Interviewer: What is the target, and what are we starting from?

Designer: It is a DUF465 domain-containing protein from bacteria. The binder is a nanobody, a single antibody domain that meets its target mostly through three loops: CDR1, CDR2 and CDR3. Residues are numbered sequentially along each chain, not by an antibody scheme. Every structure here is a computed model, and every effect on binding is an estimate from such models; none has been tested in the lab.

Interviewer: Then here are both sequences.

Target: MMRPEYDRLLTPGFRASVDQHTDPELLEEELHTLRQSLRSSQSGFDRQVLVTKMQYIHDRLAQLAADAGEEEA

Starting nanobody: QVQLVESGGGLVQAGGSLRLSCAASGYTSSLDFMGWYRQAPGKERELVAGIFAHLGTTYYADSVKGRFTISRDNAKNTVYLQMNSLKPEDTAVYYCAAKDFRRGGYTYWGQGTQVTVSS

The predicted pose of the binder on its target:
């Protein structure tokens, strides 16, 4: 993760919780929840935090898709 | 247990379009992700685009964003890669892949389909 807003806008606890996920289904569910929160948010700062959380989770999903997980034949 | 069949590759002029298809059969309910990887001669295989099964979240490599679109036909366990504005550097063997994250991210691979983009 190389985006500076991750350190500025996301707590270490949030980042750690996402980094520990290995289940894409749970990560997609969290994205859905954040999307709903974004629809109801009124604060520009709160909206920026929500979008940053969603990007962080999207980056984690990309990492899971890219990681080798099969045994080599 | 899962078989993947790619189709749609071929020769095309730069600026042209191709549409790849990948049909999955077997125990497909366990697949969490389907996507496309490509490998050009002398290069490492790279993830190009993919789609997660649960809610349909998509991924695109930076090199193809805005030009390639992945989609899924839920009823047929088939994914499509629409490739527009093709460049010679897109030339590669394209492999369909599917992942089962309950099996540690085990990946099933197709046999590959050649895409060649000429000037």
């Amino acid at each position: 993760m190389m985006r500076p807003e991750y350190d500025r806008l996301l707590t270490p606890g949030f980042r750690a919780s996402v980094d520990q996920h290995t289940d894409p289904e749970l990560l997609e569910e969290e994205l859905h929840t954040l999307r709903q929160s974004l629809r109801s948010s009124q604060s520009g700062f709160d909206r920026q935090v929500l979008v940053t959380k969603m990007q962080y989770i999207h980056d984690r999903l990309a990492q899971l898709a890219a990681d080798a997980g099969e045994e080599e034949a | 247990q899962v078989q993947l069949v790619e189709s749609g590759g071929g020769l095309v002029q730069a600026g042209g379009s191709l549409r790849l298809s990948c049909a999955a059969s077997g125990y497909t309910s366990s697949l969490d992700f389907m996507g496309w990887y490509r490998q050009a001669p002398g290069k490492e295989r790279e993830l190009v685009a993919g789609i997660f099964a649960h809610l349909g979240t998509t991924y695109y490599a930076d090199s193809v964003k805005g030009r390639f679109t992945i989609s899924r036909d839920n009823a047929k366990n088939t994914v499509y890669l629409q490739m527009n504005s093709l460049k010679p550097e897109d030339t590669a063997v394209y492999y369909c892949a599917a992942k089962d994250f309950r099996r540690g991210g085990y990946t099933y691979w197709g046999q590959g389909t050649q895409v060649t983009v000429s000037s």

Interviewer: What does the site look like?

Designer: It is mostly helical. One stretch, around target residues P24 to H32, is rich in glutamate: E25, E28 and E29. Another, from about H58 to G69, is lined with small alanines such as A62, A65 and A68, plus L61 and L64. Next to it lies an acidic tail with E70 and E71. In the starting model, the binder's CDR2 runs along the glutamates, while F33, F52 and F101 press against the greasier surface.

Interviewer: Step 1 is T58S, in CDR2. How would you label the variant: gain, loss or neutral with respect to binding?

Designer: T58 only grazes the target's H58. The predicted label is loss, and a large one, so the starting design remains the current lead. The model finds no dependable way to dock S58, so there are no new contacts to read. Serine lacks threonine's methyl group, but such a light contact doesn't explain so big a drop.

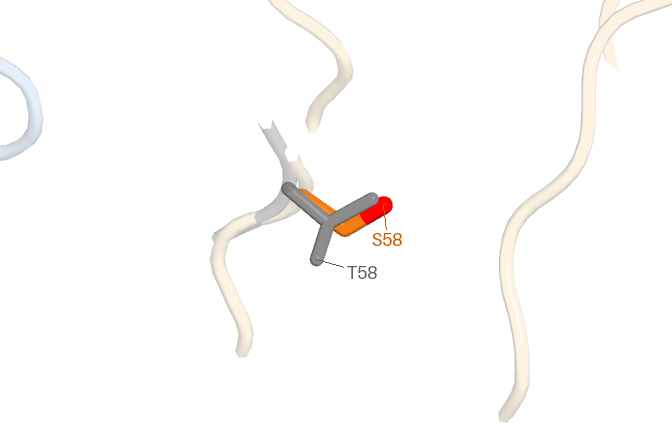
Close-up of T58S laid onto the earlier design's pose, old side chain gray and new one orange, with no target residue close enough to be drawn. Dashes in these pictures mark polar contacts in a single prediction; a bond that most other predictions lack is treated as absent in the text.

Interviewer: Step 2 is T58I/Y106R, one mutation in CDR2 and one in CDR3. Is the variant worth pursuing for binding?

Designer: T58 has that faint touch on H58, and Y106 packs against the target's E70. No, it is predicted to bind far worse, and the lead stands. Again no trustworthy pose emerges. Arginine's positive charge ought to suit an acidic tail, so the contacts don't explain the loss, and with two mutations made together neither can be blamed.

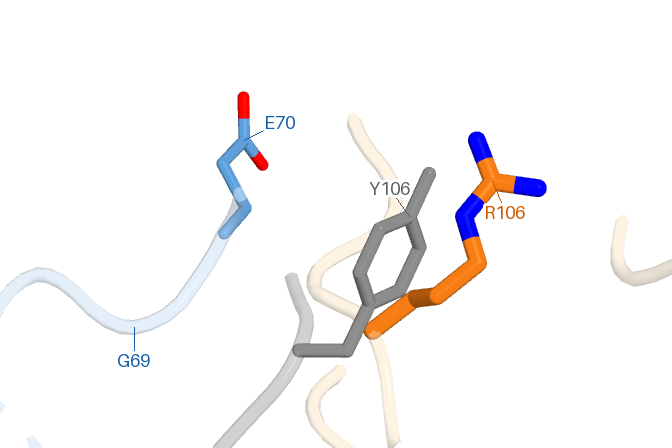
Close-up of Y106R from the T58I/Y106R variant, laid onto the earlier design's pose, with target residues G69 and E70.

Interviewer: Step 3 is G56A, also in CDR2. If it were made, would the binder lose its grip on the target?

Designer: G56 uses its backbone to hydrogen-bond to the target's E28. Yes, the modelled grip loosens badly, and the mutation is dropped. With A56, the binder's placement can't be pinned down. Alanine adds just one methyl group, and the known contacts don't say why that should cost so much.

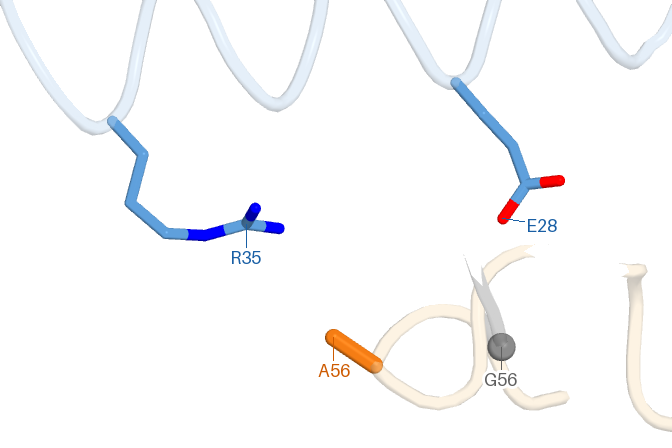
Close-up of G56A laid onto the earlier design's pose, with target residues E28 and R35.

Interviewer: Step 4 is L55F, right beside it. Does that compromise recognition of the target?

Designer: L55 packs on E28 and E29, and its backbone hydrogen-bonds to E28. Yes, recognition is predicted to be severely compromised, so L55 stays. The model offers no reliable contacts for F55. One plausible reason is that a bulkier, purely greasy ring has little to offer two charged glutamates.

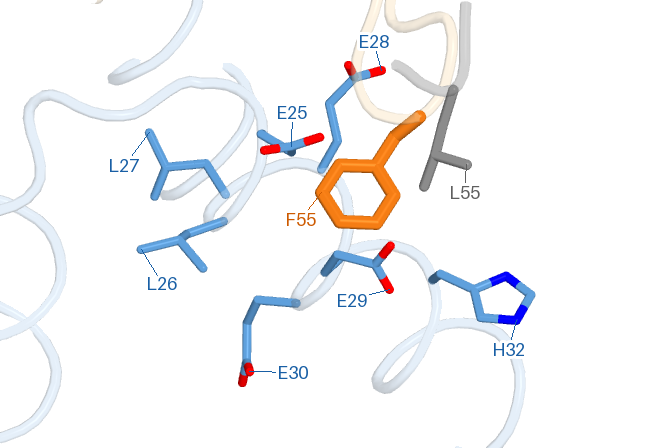
Close-up of L55F laid onto the earlier design's pose, with target residues including E25, E28, E29 and H32.

Interviewer: Step 5 is Y59E, at the far end of CDR2. What happens to binding if we go with it?

Designer: Y59 packs on the target's A62. Binding is expected to get much weaker, and the lead doesn't change. E59 has no confidently modelled position. The likely trouble is a negative charge replacing a greasy contact, on a target already rich in glutamates.

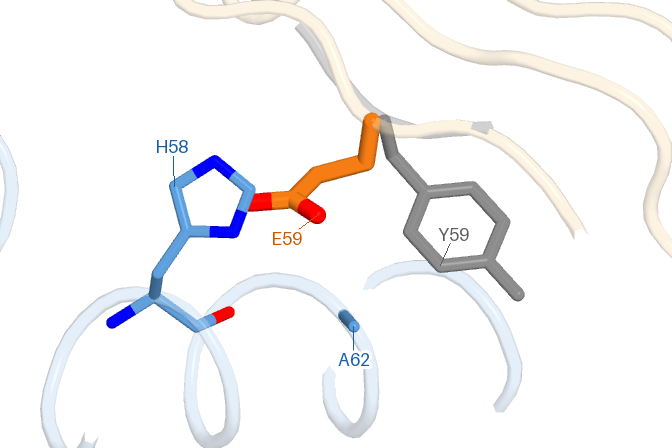
Close-up of Y59E laid onto the earlier design's pose, with target residues H58 and A62.

Interviewer: Step 6 is D32G, in CDR1. Is the variant a gain or a loss for binding, in your view?

Designer: D32 has no steady contact with the target. Seemingly a gain, a plain one by prediction, so D32G is carried forward as the current lead. G32 doesn't touch the target either, but elsewhere the binder's R102 now forms a salt bridge with E25. Removing a negative charge from a binder that faces so many glutamates may help, though that is an inference.

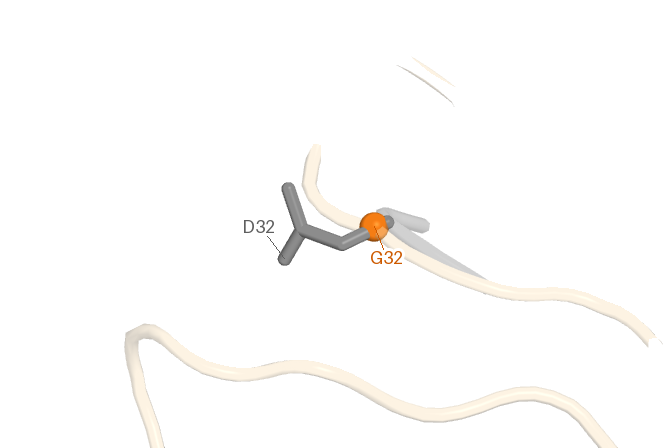
Close-up of D32G, with no target residue close enough to be drawn.

Interviewer: Step 7 is F33Q, its neighbor in CDR1. Gain, loss or neutral?

Designer: F33 packs on the target's A65. Loss, and a large one by prediction; the D32G design remains the lead. No settled pose comes out for Q33. Glutamine is polar, so it probably makes a poor substitute for an aromatic ring against alanine.

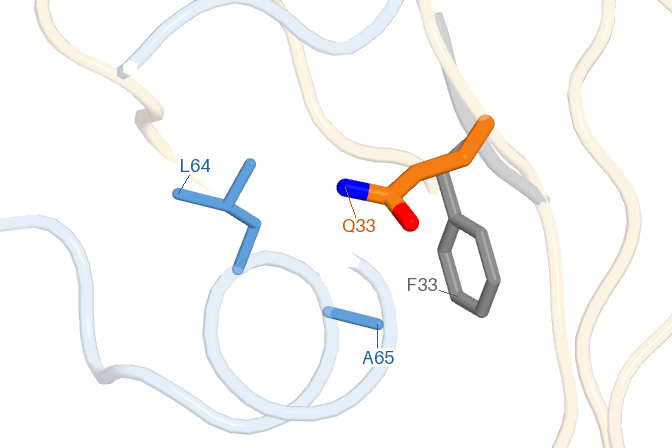
Close-up of F33Q laid onto the earlier design's pose, with target residues L64 and A65.

Interviewer: Step 8 is H54R/G105S, in CDR2 and CDR3. Worth pursuing?

Designer: H54 packs on E25, E28 and E29, hydrogen-bonds to E29, and bonds to E28 through its backbone. G105 just brushes G69. No, the pair is predicted to bind worse, though not drastically, and it is not kept. R54 gains salt bridges with E25 and E29 and keeps the backbone bond, but its packing shrinks to E25. S105 makes only faint contacts. Perhaps the added charge doesn't repay the lost packing, but the pair can't be separated.

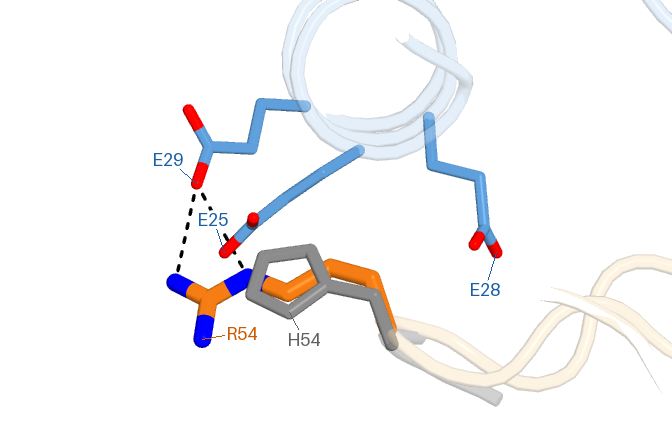
Close-up of H54R from the H54R/G105S variant, with target residues E25, E28 and E29.

Interviewer: Step 9 is Y106K, in CDR3. Would this variant lose its grip?

Designer: In the current lead, Y106 no longer has a steady contact with the target. No, the predicted grip stays about the same, so the mutation isn't adopted. K106 lightly touches E70, while R102 loses its salt bridge with E25. One favorable charge pairing may simply be offsetting another.

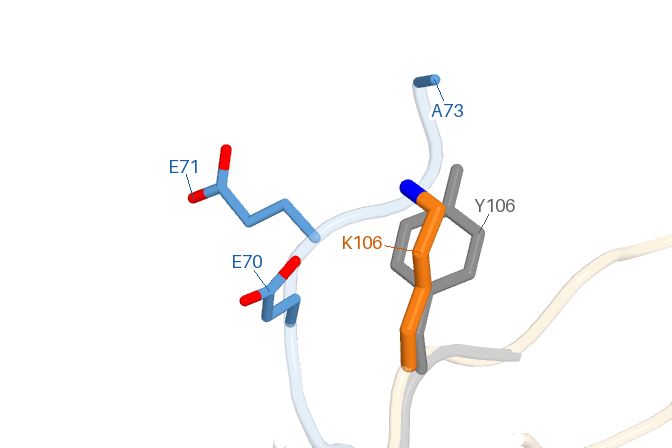
Close-up of Y106K, with target residues E70, E71 and A73.

Interviewer: Step 10 is L55R/Y59I, both in CDR2. Does it compromise recognition?

Designer: L55 packs on E28 and E29 and has its backbone bond to E28; Y59 packs on A62. No, recognition is predicted to improve, plainly, and both mutations join D32G in the lead. R55 keeps those contacts and adds a salt bridge with E29, plus packing and a hydrogen bond with the target's H32. I59 still packs on A62. Arginine's positive charge suits this acidic stretch, but the two mutations came together, so the credit can't be divided.

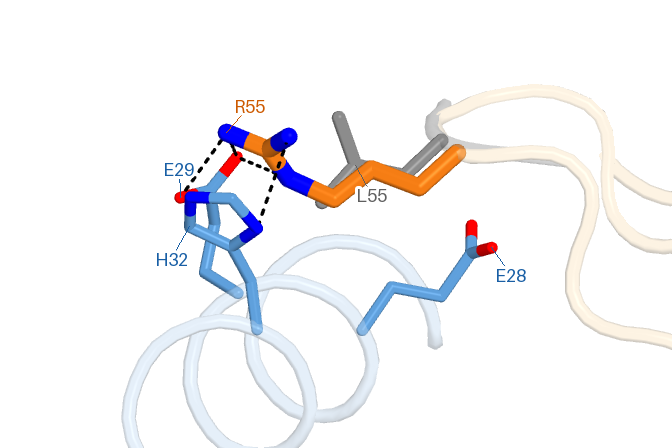
Close-up of L55R from the L55R/Y59I variant, with target residues E28, E29 and H32.

Interviewer: Step 11 is R55Y/G56Y. What happens to binding with that?

Designer: R55 has the contacts just described, and G56 has its backbone bond to E28. Binding is predicted to get weaker, by a plain margin, so R55 and G56 stay. Y55 still packs on E28, E29 and H32, and both backbone bonds survive, but the salt bridge with E29 and the hydrogen bond to H32 are gone. Losing that charge pairing is a likely factor, though Y56 may contribute too.

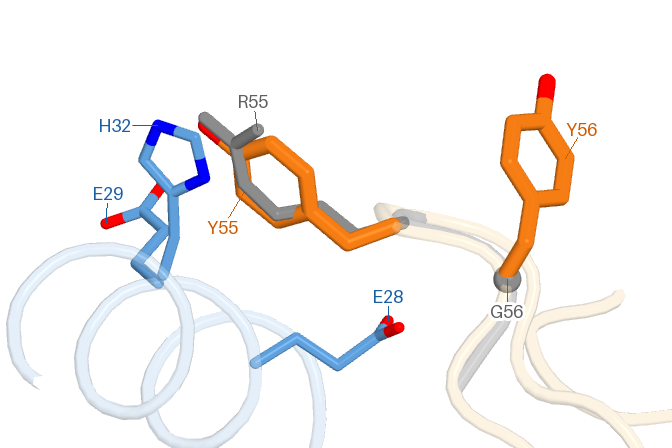
Close-up of R55Y/G56Y, with target residues E28, E29 and H32.

Interviewer: Step 12 is F101Y, in CDR3. A gain or a loss, in your view?

Designer: F101 packs on the target's P24 and L64. Seemingly a loss, and a large one in the predictions; F101 is retained. Y101 yields no dependable pose. The added hydroxyl may sit badly in a greasy contact.

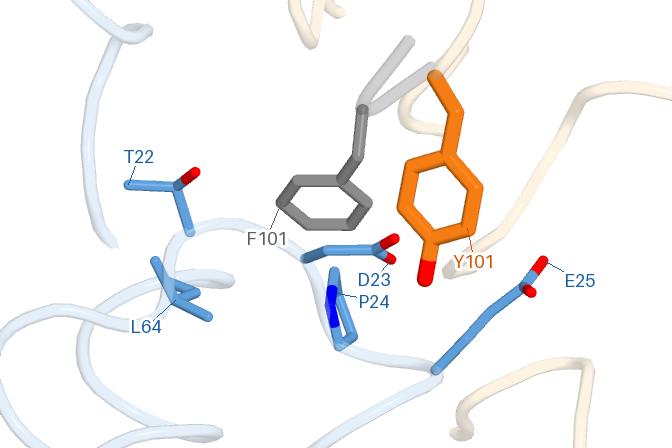
Close-up of F101Y laid onto the earlier design's pose, with target residues including P24, E25 and L64.

Interviewer: Step 13 is F52Q, in CDR2. How do you label it?

Designer: F52 packs on P24, E28 and L61. Loss, again large by prediction, with no change of lead. The model can't place Q52 with any confidence. Glutamine probably gives up the greasy, aromatic contact that P24 and L61 favor.

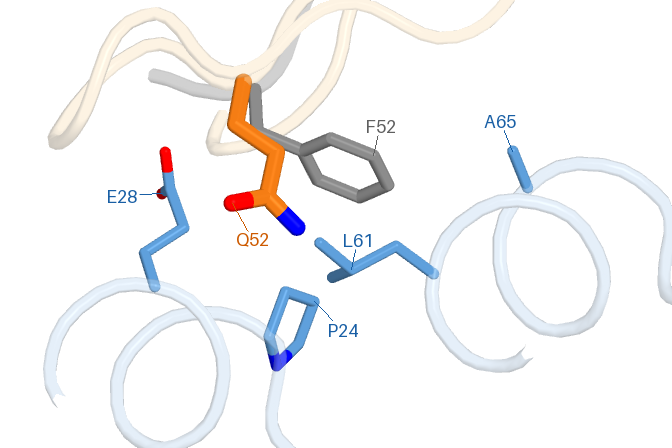
Close-up of F52Q laid onto the earlier design's pose, with target residues P24, E28, L61 and A65.

Interviewer: Step 14 returns to Y106K, now on a lead carrying D32G, L55R and Y59I. Is it worth pursuing here?

Designer: Y106 still has no steady contact. Yes, this time it is predicted to bind better, by a plain margin, and it is carried forward. K106 itself only skims E71. Around it, Y37 now packs on G69, R45 hydrogen-bonds to G69's backbone, and K99 shifts from A65 and D67 to pack on A68. A positive charge near the acidic tail is a reasonable explanation, but the same mutation was neutral earlier, so its value seems to depend on the rest of the design.

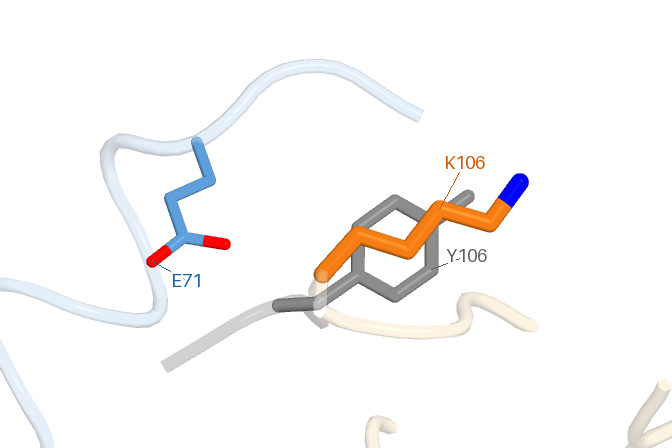
Close-up of Y106K, with target residue E71.

Interviewer: Step 15 is F52W/F101W, enlarging two rings at once. Would the grip loosen?

Designer: F52 packs on P24, E28 and L61, and F101 on P24 and L64. Yes, it is predicted to loosen severely, and both phenylalanines remain. Neither tryptophan gets a reliable placement. The larger rings may be too big for these spots, but the pair doesn't show which one matters.

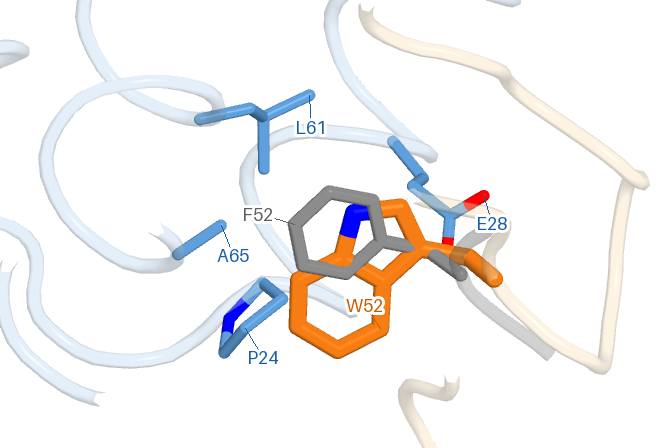
Close-up of F52W from the F52W/F101W variant, laid onto the earlier design's pose, with target residues P24, E28, L61 and A65.

Interviewer: Step 16 is F101D. Does that compromise recognition?

Designer: F101 has the same packing on P24 and L64. Yes, recognition is predicted to suffer, plainly but not drastically, so the lead holds. D101 ends up near E25, where like charges should repel, and T107 loses its hydrogen bond to the backbone of A68. Why this costs less than F101Y is not clear from the contacts.

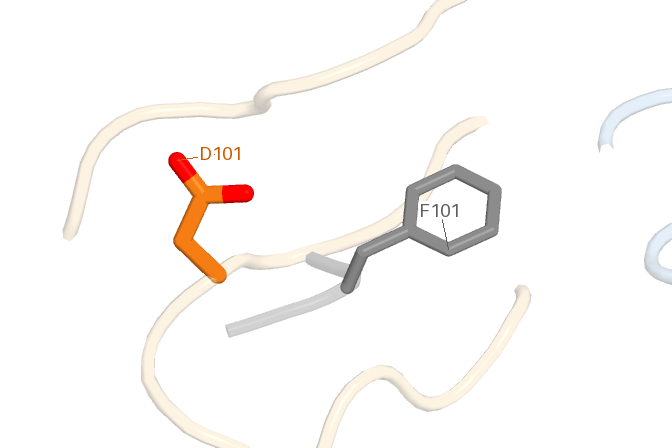
Close-up of F101D with the old binder laid onto the new pose, and no target residue close enough to be drawn.

Interviewer: Step 17 is T107Y, late in CDR3. What happens to binding?

Designer: T107 hydrogen-bonds to A68's backbone and to E71, packs on E71, and also bonds to it through its own backbone. Binding is predicted to get much weaker, and T107 stays. Y107 instead bonds to A65's backbone and packs on A68. Its E71 contacts disappear, along with Y37's packing on G69, K99's on A68 and W109's on A73. The likely reason is size: a large ring where a small side chain fits.

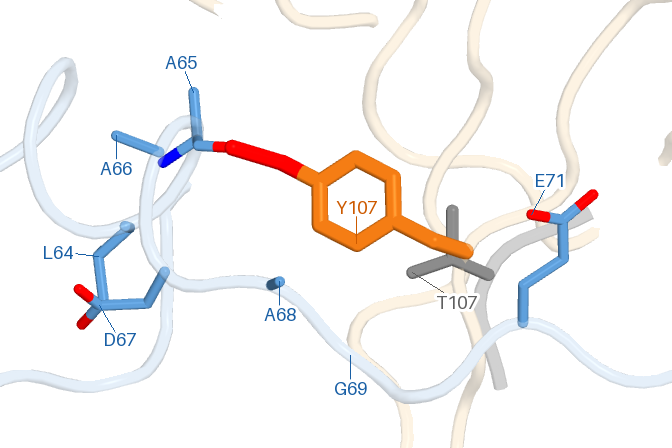
Close-up of T107Y, with target residues including A65, A68, G69 and E71.

Interviewer: So which design is the overall best?

Designer: The one carrying D32G, L55R, Y59I and Y106K. It is predicted to bind much better than the starting nanobody.

Final nanobody: QVQLVESGGGLVQAGGSLRLSCAASGYTSSLGFMGWYRQAPGKERELVAGIFAHRGTTIYADSVKGRFTISRDNAKNTVYLQMNSLKPEDTAVYYCAAKDFRRGGKTYWGQGTQVTVSS

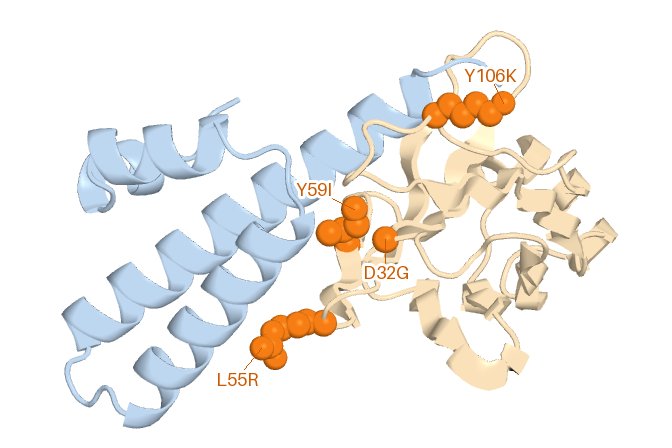
The whole final complex, target pale blue and binder pale orange, with the side chains that differ from the start as orange spheres.

Interviewer: What does this target want from a binder?

Designer: The predictions favor greasy aromatics against the alanine, leucine and proline surface. F33 and F101 do poorly when made polar, as does F52, and the paired tryptophans suggest that more bulk doesn't help. Position 59 wants a greasy side chain: isoleucine is accepted alongside L55R, while glutamate is not.

Along the glutamates, the predictions favor positive charge at position 55, where arginine can reach E29 and H32, though its benefit was never separated from Y59I. Charge isn't a cure-all: arginine at 54, tried with G105S, looks weaker than histidine. G56 and T58 are best left alone, even though their contacts don't fully explain why.

Near the acidic tail, keep the small, hydrogen-bonding T107. Lysine at 106 helps in the later design but not the earlier one. Position 32 shows that a residue without direct contact can still matter, and glycine is favored there over aspartate. Above all, avoid adding negative charge, since the two such mutations tried, Y59E and F101D, are both predicted to weaken binding.